Nanobody design against a HicA family toxin

The target is a HicA family toxin from a type II toxin-antitoxin system in the cyanobacterial family Nostocaceae. The site considered here spans strands, a connecting loop and the helical region leading into the C-terminal tail.

Target sequence: MPQKIRELKAILQKAGFNYRPAKGSHTFWTHPLILDEPVTIAGKDGDDAPKYLEKQIKKVLNRLEELQKQSSKNDEDEA

Starting nanobody: QVQLQESGGGLVQAGGSLRLSCAASGNIGSIPSVGWYRQAPGKEREFVAAILLYDTTYYADSVKGRFTISRDNAKNTVYLQMNSLKPEDTAVYYCASGSEYYWGQGTQVTVSS

Folding the sequences together gives this model.
């Protein structure tokens, strides 16, 4: 099933991305562990997400997971 | 729009300590998730440490146990406490939230043996 734009935004927020408004209806999404991989999202929250965006976000989340394994969490953060 | 400014670098002997500051301006009372990166001459910029909104922290393996990242919301500042410094830590250090278009000038840390 195609995902909605709002569902992709929720996935990024849950993963710890910062975001800000960009030109038009765009939003700009960044994560401090992967500053060279920003994601720009266009479209209304109720729209179906285009395939290229779903692929981009999947790749970025896979990279984030790898970086989190290489970058140890503080043990006290699990509260 | 948040602006970040690094400071606190300098020359220090191996085994010594420095505390870097990342001061946020342009907003009152809040700092986003912030990461520290460093770049030595002839090398790529590499991740050092990050502190997220709810004080979740991450460290590169090369600095874990020696560096501590923390946040002071009253001063809108993120700190990187660097202990047991090694010559390998010599680099320009940058802080970033990811919402900036480009890196700042950074702050130079030089660790002599």
């Amino acid at each position: 099933m195609p995902q909605k734009i709002r569902e992709l935004k929720a996935i990024l927020q849950k993963a710890g991305f910062n975001y800000r408004p960009a030109k038009g209806s765009h939003t700009f999404w960044t994560h401090p562990l992967i500053l060279d991989e920003p994601v720009t999202i266009a479209g209304k929250d109720g729209d179906d997400a285009p395939k290229y965006l779903e692929k981009q976000i999947k790749k970025v989340l896979n990279r984030l997971e790898e970086l989190q394994k290489q970058s140890s969490k503080n043990d006290e953060d699990e509260a | 729009q948040v602006q970040l400014q690094e400071s606190g670098g300098g020359l220090v002997q191996a085994g010594g300590s420095l505390r870097l500051s990342c001061a946020a301006s342009g907003n009152i009372g809040s700092i986003p998730s912030v990461g520290w990166y460093r770049q030595a001459p002839g090398k790529e910029r590499e991740f050092v440490a990050a502190i997220l909104l709810y004080d979740t922290t991450y460290y590169a393996d090369s600095v874990k146990g020696r560096f501590t990242i923390s946040r002071d919301n009253a001063k809108n500042t993120v700190y990187l406490q660097m202990n047991s410094l090694k010559p390998e830590d010599t680099a320009v250090y940058y802080c970033a939230s990811g919402s900036e278009y480009y890196w700042g000038q950074g702050t130079q840390v030089t660790v002599s043996s």

All structures and binding effects here are computed, and only experiments could confirm them. Numbering runs sequentially along each chain, without an antibody scheme. Every mutation is in the nanobody, and each variant is compared with the reference, the best design so far. The first reference is the starting nanobody, which has no reliable placement on the target.

What happens with p.Ser33Ile in CDR1, p.Tyr58Asn in CDR2, and p.Ser97Ile and p.Gly98Arg in CDR3? Result: The variant ranks lower in the prediction. It adds branched hydrophobic groups and a positive charge while removing a ring, but neither design docks convincingly, so contacts cannot explain the difference.

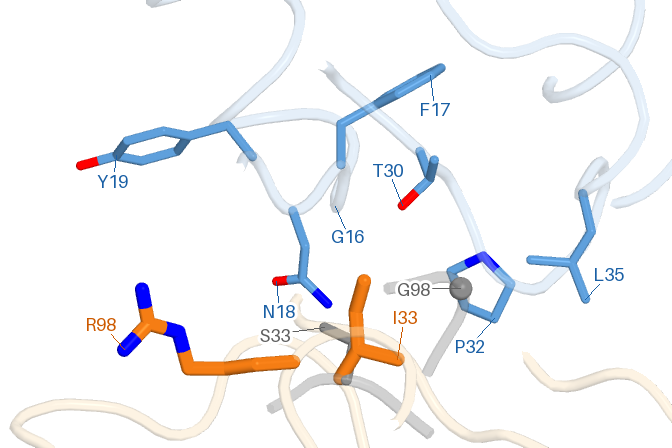
Mutations p.Ser33Ile and p.Gly98Arg are shown with target Thr30, Pro32 and Leu35, with old side chains gray, new ones orange and target residues blue. The close-ups each come from a single predicted structure, whose polar contacts are dashed; the text goes by what most predictions agree on, which may be fewer bonds.

How do p.Val34Leu in CDR1, p.Thr56Arg and p.Tyr59Ser in CDR2, and p.Gly98Phe in CDR3 fare? Result: They come out behind in the prediction. Three side chains grow and one shrinks, yet the binding position remains uncertain.

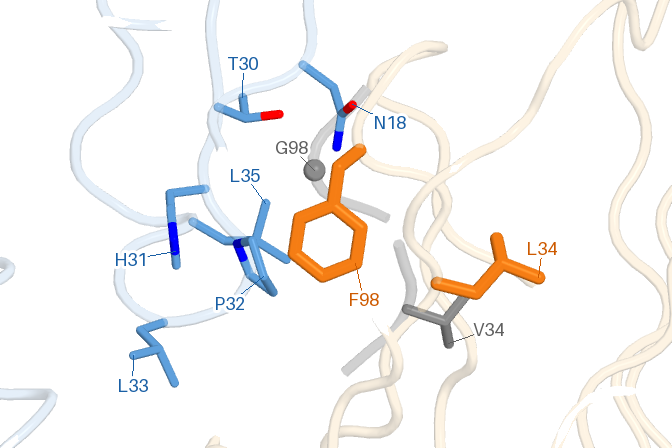
Mutations p.Gly98Phe and p.Val34Leu appear with target Thr30, Pro32, Leu33 and Leu35.

What about p.Ser33Gln in CDR1 with p.Ala50Trp in CDR2? Result: This is a predicted loss. A longer polar side chain and a large ring offer more surface, but no dependable interface emerges.

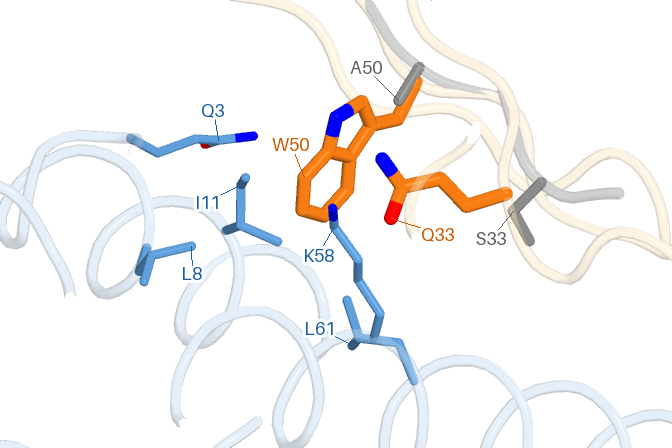
Mutations p.Ala50Trp and p.Ser33Gln are shown with target Leu8, Ile11 and Leu61, the old binder overlaid on the new pose.

What follows from p.Ser33Asn and p.Gly35Glu in CDR1, p.Thr57Asp in CDR2 and p.Ser97Ala in CDR3? Result: The prediction ranks the variant lower. With two added negative charges, the nanobody still finds no settled position, and the starting design remains the reference.

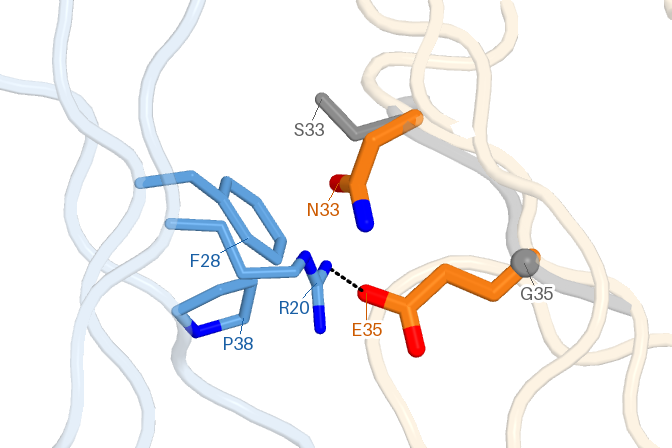
Mutations p.Ser33Asn and p.Gly35Glu appear with target Arg20, Phe28 and Pro38, the old binder overlaid on the new pose.

How does the CDR2 pair p.Thr57Tyr and p.Tyr59Trp compare? Result: It comes out ahead in the prediction and becomes the reference. A defined pose now appears. Tyr57 lies against target Asn74 and hydrogen bonds to it, while Trp59 covers target Ser72, Lys73 and Asn74. Backbone-to-backbone hydrogen bonds join Tyr57 to target Asn74 and Trp59 to target Ser72. This resembles strand pairing, which the broad rings may stabilize, though neither mutation can be credited alone.

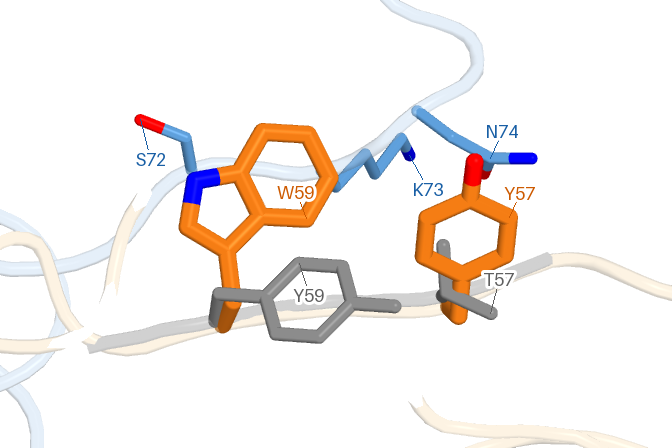
Mutations p.Thr57Tyr and p.Tyr59Trp are shown with target Ser72, Lys73 and Asn74, the old binder overlaid on the new pose.

What do p.Gly98Asn and p.Glu100Val do in CDR3? Result: The modelled interface deteriorates. In the reference, Gly98 shares a backbone hydrogen bond with target Leu35, and Glu100 rests on target Phe28. The variant has no trustworthy pose. Replacing flexible glycine or adding a branched valine could reshape the loop, but the effects cannot be separated.

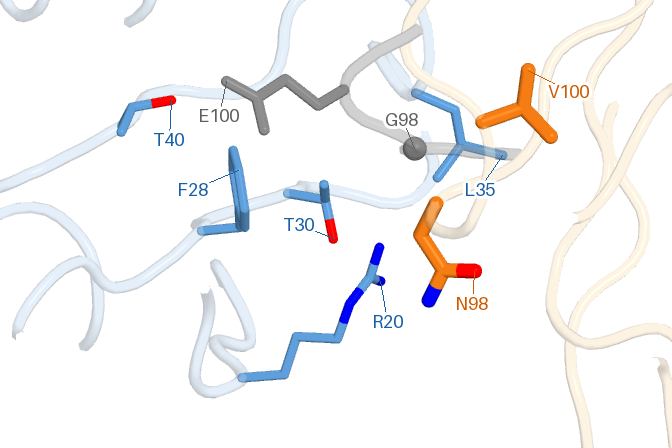
Mutations p.Gly98Asn and p.Glu100Val appear with target Arg20, Phe28 and Leu35.

How do p.Asp55Gly and p.Thr56Ile in CDR2 fare alongside p.Gly98Asp and p.Ser99Arg in CDR3? Result: They give a predicted gain, and all four enter the reference. Gly55 keeps the backbone hydrogen bond to target Asn74, and Ile56, like threonine before it, lies against target Lys73.

The contacts change mainly in CDR3. Position 98 trades its bond with target Leu35 for contact with target Thr30 and a backbone hydrogen bond to target Arg20. Arg99 also bonds to that arginine through backbone, where serine only grazed the target. Binder Ala96 gains contact with target Leu35, and binder Tyr101 with target Phe28. Better seating of this loop may explain the gain, but no mutation is isolated.

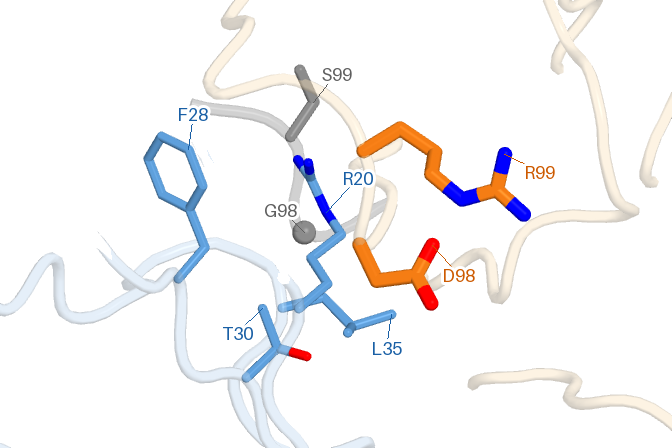
Mutations p.Gly98Asp and p.Ser99Arg are shown with target Arg20, Phe28, Thr30 and Leu35.

What is the effect of p.Trp59Tyr in CDR2 with p.Asp98Ala in CDR3? Result: The predicted loss is large. Trp59 covered target Ser72 to Asn74, and Asp98 engaged target Arg20 and Thr30. A smaller ring and an uncharged methyl group may weaken both patches at once, and the pose becomes uncertain.

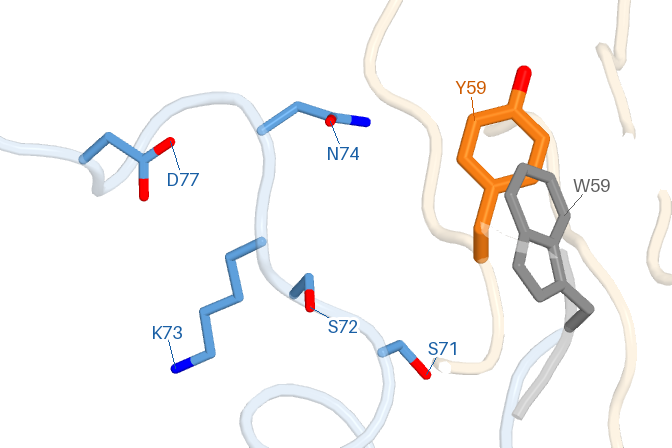
Mutation p.Trp59Tyr appears with target Ser72, Lys73 and Asn74.

Where do p.Ala50Asn, p.Ile56Leu and p.Tyr58Phe in CDR2, with p.Tyr101Trp in CDR3, place the design? Result: It falls far behind in the prediction and no longer docks reliably. Ala50 had brushed target Pro32, Ile56 met target Lys73, Tyr58 lay against target Pro32, Leu33 and Lys73, and Tyr101 met target Phe28 and Pro38. Three of the swaps are chemically conservative, but similar chemistry need not preserve fit. Which one matters is unresolved.

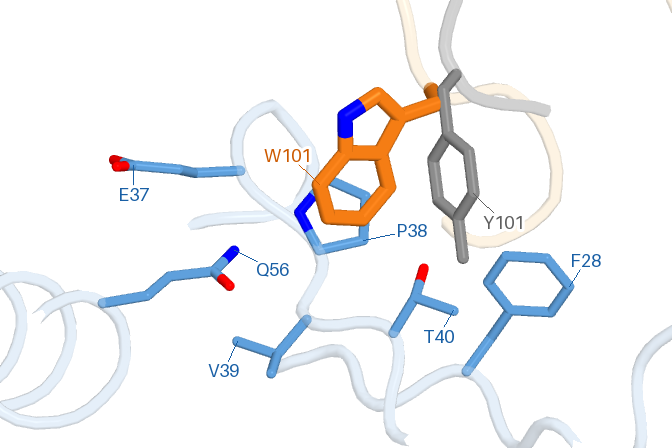
Mutation p.Tyr101Trp is shown with target Phe28 and Pro38, the variant overlaid on the earlier design's pose.

What does p.Glu100Arg do by itself in CDR3? Result: The variant ranks lower in the prediction. Both side chains only skim target Arg20, but neighboring binder Arg99 now sits close to that positive residue. Turning a negative charge positive here probably adds repulsion.

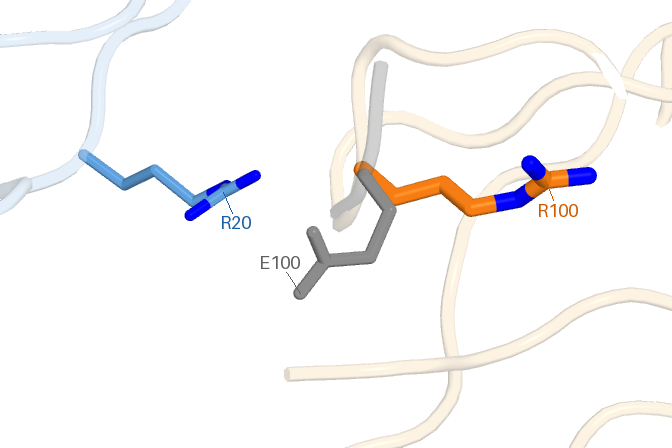
Mutation p.Glu100Arg appears with target Arg20.

How does CDR2 respond to p.Gly55Arg and p.Tyr57Trp? Result: The modelled interface deteriorates sharply. Both original residues hydrogen bonded to target Asn74, and the variant lacks a credible pose. Extra bulk at either position might disturb the close backbone approach.

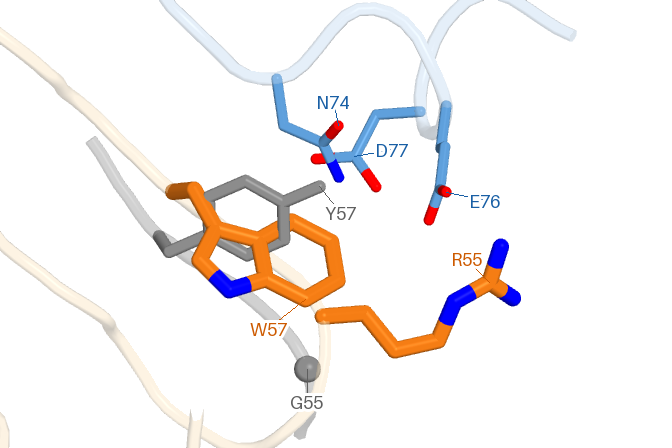
Mutations p.Tyr57Trp and p.Gly55Arg are shown with target Asn74, Glu76 and Asp77.

What comes of p.Gly35Ile alone in CDR1? Result: A large predicted loss follows. Gly35 made only glancing contact with target Leu35, yet isoleucine leaves the nanobody without a clear placement. Glycine may matter for the room it leaves, so a faint contact need not mark a space to fill.

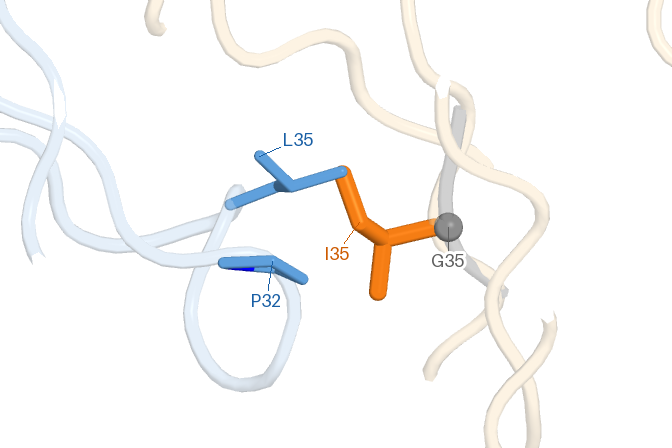
Mutation p.Gly35Ile appears with target Pro32 and Leu35, the variant overlaid on the earlier design's pose.

How does p.Ser33Asp in CDR1 compare? Result: The modelled interface improves, and Asp33 joins the reference. Like serine, it hardly meets target Leu35, and the differences lie in CDR3. Binder Asp98 forms a salt bridge with target Arg20. Binder Arg99 exchanges its backbone bond to that arginine for side-by-side contact, despite their like charges, and binder Tyr101 leaves target Phe28. The benefit seems indirect, perhaps through loop positioning or local charge.

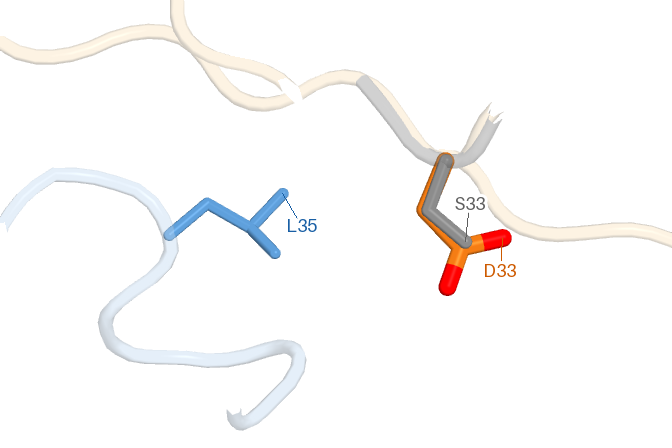
Mutation p.Ser33Asp is shown with target Leu35.

What happens with p.Arg99Phe and p.Tyr101Gly in CDR3? Result: The pair comes out behind in the prediction. Phe99 still lies against target Arg20 and removes the like-charge pairing. However, glycine loses the hydrogen bond from Tyr101 to the backbone of target Leu35, and binder Ala96 loses contact with target Asp36. Those losses may outweigh any electrostatic relief.

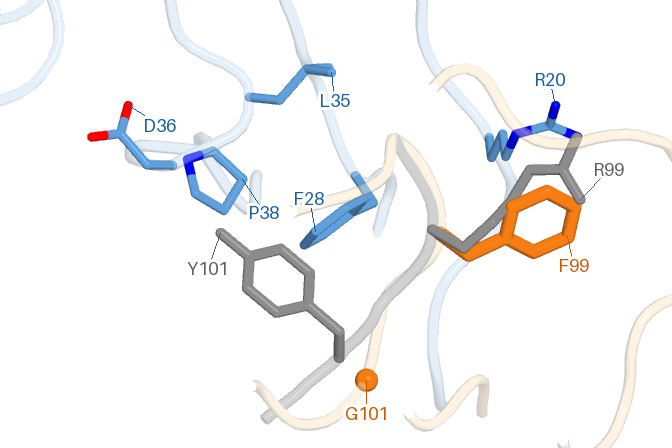
Mutations p.Arg99Phe and p.Tyr101Gly appear with target Arg20, Leu35 and Asp36.

What about p.Gly55Thr, p.Ile56His and p.Trp59Gln in CDR2, with p.Asp98Phe in CDR3? Result: The prediction ranks this variant much lower. The CDR2 residues had contacted target Ser72 to Asn74, and phenylalanine cannot replace the salt bridge from Asp98 to target Arg20. With both patches altered, the loss of a defined pose has no single identifiable cause.

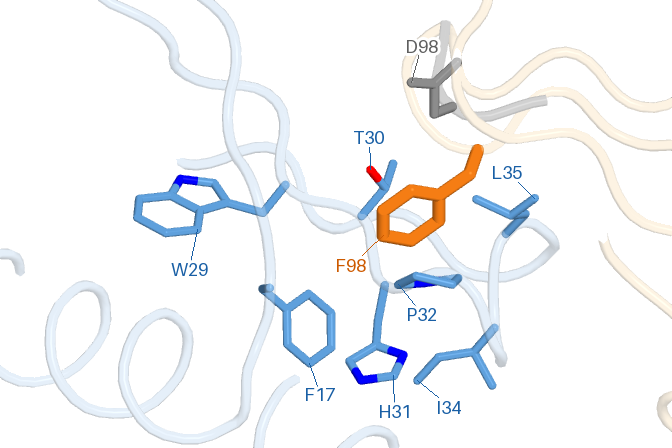
Mutation p.Asp98Phe is shown with target Thr30, Pro32 and Leu35, the variant overlaid on the earlier design's pose.

What does p.Ile56Phe do alone in CDR2? Result: It brings a large predicted loss. Ile56 rested against target Lys73, whereas the phenylalanine variant cannot be placed with confidence. Threonine and isoleucine, which both support a pose, branch close to the backbone. That compact shape favors extended chains and may suit this position better than a ring.

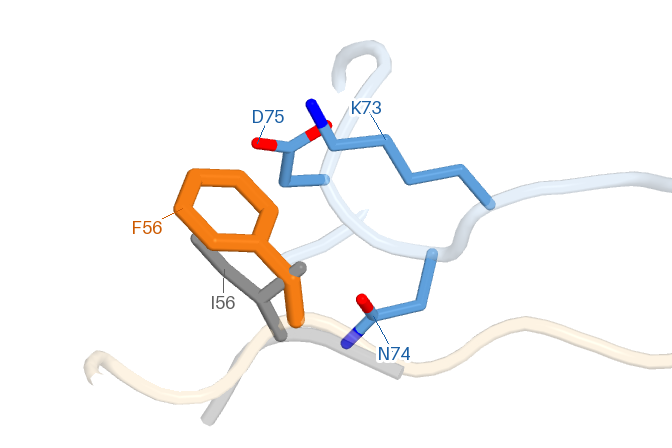
Mutation p.Ile56Phe appears with target Lys73, Asn74 and Asp75, the variant overlaid on the earlier design's pose.

How do p.Val34Ile in CDR1 and p.Ile56Tyr in CDR2 fare? Result: They come out far behind in the prediction, with docking again uncertain. Val34 had only brushed target Leu35. The outcome fits the idea that a ring at 56 sits poorly beside target Lys73, although Ile34 could contribute.

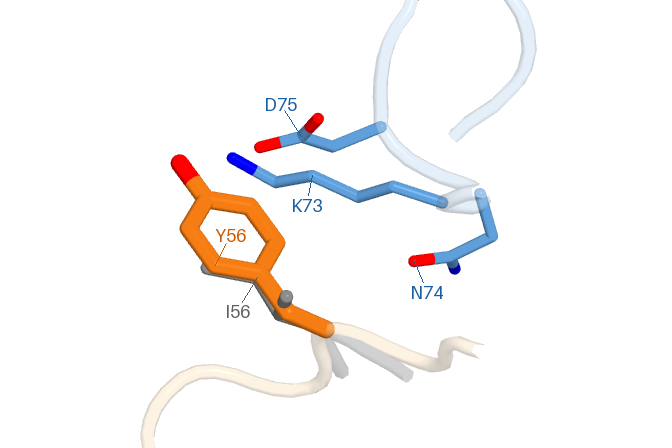
Mutation p.Ile56Tyr is shown with target Lys73, Asn74 and Asp75, the variant overlaid on the earlier design's pose.

What follows from p.Gly55Asp and p.Tyr58Phe in CDR2? Result: The modelled interface deteriorates greatly and has no dependable pose. Gly55 had bonded to target Asn74, and Tyr58 had met target Pro32, Leu33 and Lys73. An earlier reference docked with Asp55, while both Phe58 variants lose their pose. This casts suspicion on removing the tyrosine hydroxyl, though that change is never isolated and no hydrogen bond explains it.

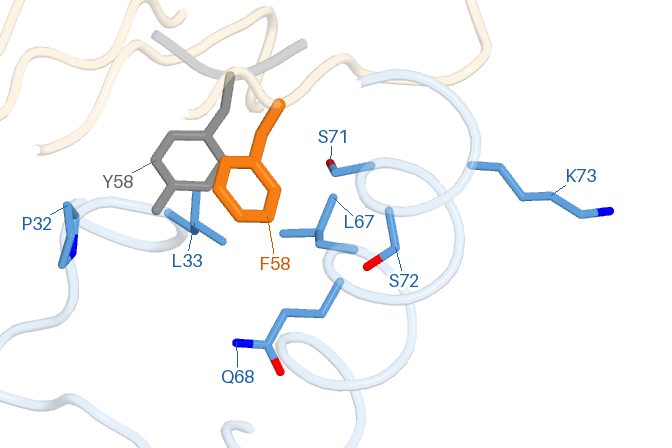
Mutation p.Tyr58Phe appears with target Pro32, Leu33 and Lys73.

What is the effect of p.Asp33Val in CDR1? Result: The variant ranks lower in the prediction. Valine makes fuller contact with target Leu35 than aspartate did, but binder Ala96 loses contact with target Asp36. The added hydrophobic contact apparently does not make up for the indirect benefit of aspartate.

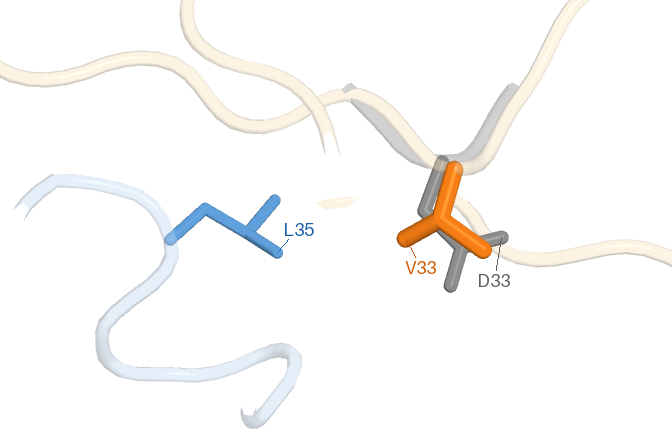
Mutation p.Asp33Val is shown with target Leu35.

The best design overall carries p.Ser33Asp, p.Asp55Gly, p.Thr56Ile, p.Thr57Tyr, p.Tyr59Trp, p.Gly98Asp and p.Ser99Arg. It ranks far above the start in the prediction, and its modelled interface is moderately confident.

Final nanobody: QVQLQESGGGLVQAGGSLRLSCAASGNIGSIPDVGWYRQAPGKEREFVAAILLYGIYYWADSVKGRFTISRDNAKNTVYLQMNSLKPEDTAVYYCASDREYYWGQGTQVTVSS

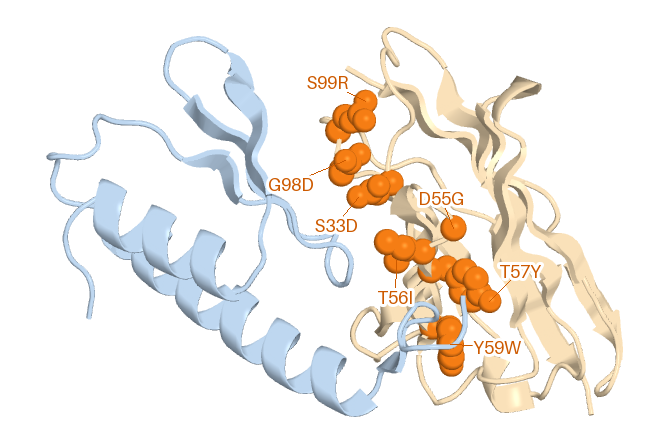
The whole final complex shows the target in pale blue, the binder in pale orange and side chains that differ from the start as orange spheres.

Against this target, the predictions favor backbone pairing with its Ser72 to Asn74 stretch. On the binder, that goes with glycine at 55, a compact branched residue at 56, tyrosines at 57 and 58, and tryptophan at 59. Framework Asp61 extends the pairing to target Gln70.

The target's Pro32 to Asp36 loop is met largely by unchanged binder residues. Tyr37 and Tyr101 hydrogen bond to its backbone, Leu52 and Phe47 supply hydrophobic surface, and Ala96 and Trp103 lie against target Asp36, which forms a salt bridge with binder Arg45. Near target Arg20, the predictions favor acidic residues: binder Asp98 for the salt bridge and Glu100 over arginine. Binder Asp33 appears to help indirectly.

The clearest changes to avoid in the binder, each a predicted loss on its own, are isoleucine at 35, phenylalanine at 56, arginine at 100 and valine at 33. Combined mutations suggest, less firmly, that the predictions also favor keeping Tyr58, Trp59, Asp98 and Tyr101.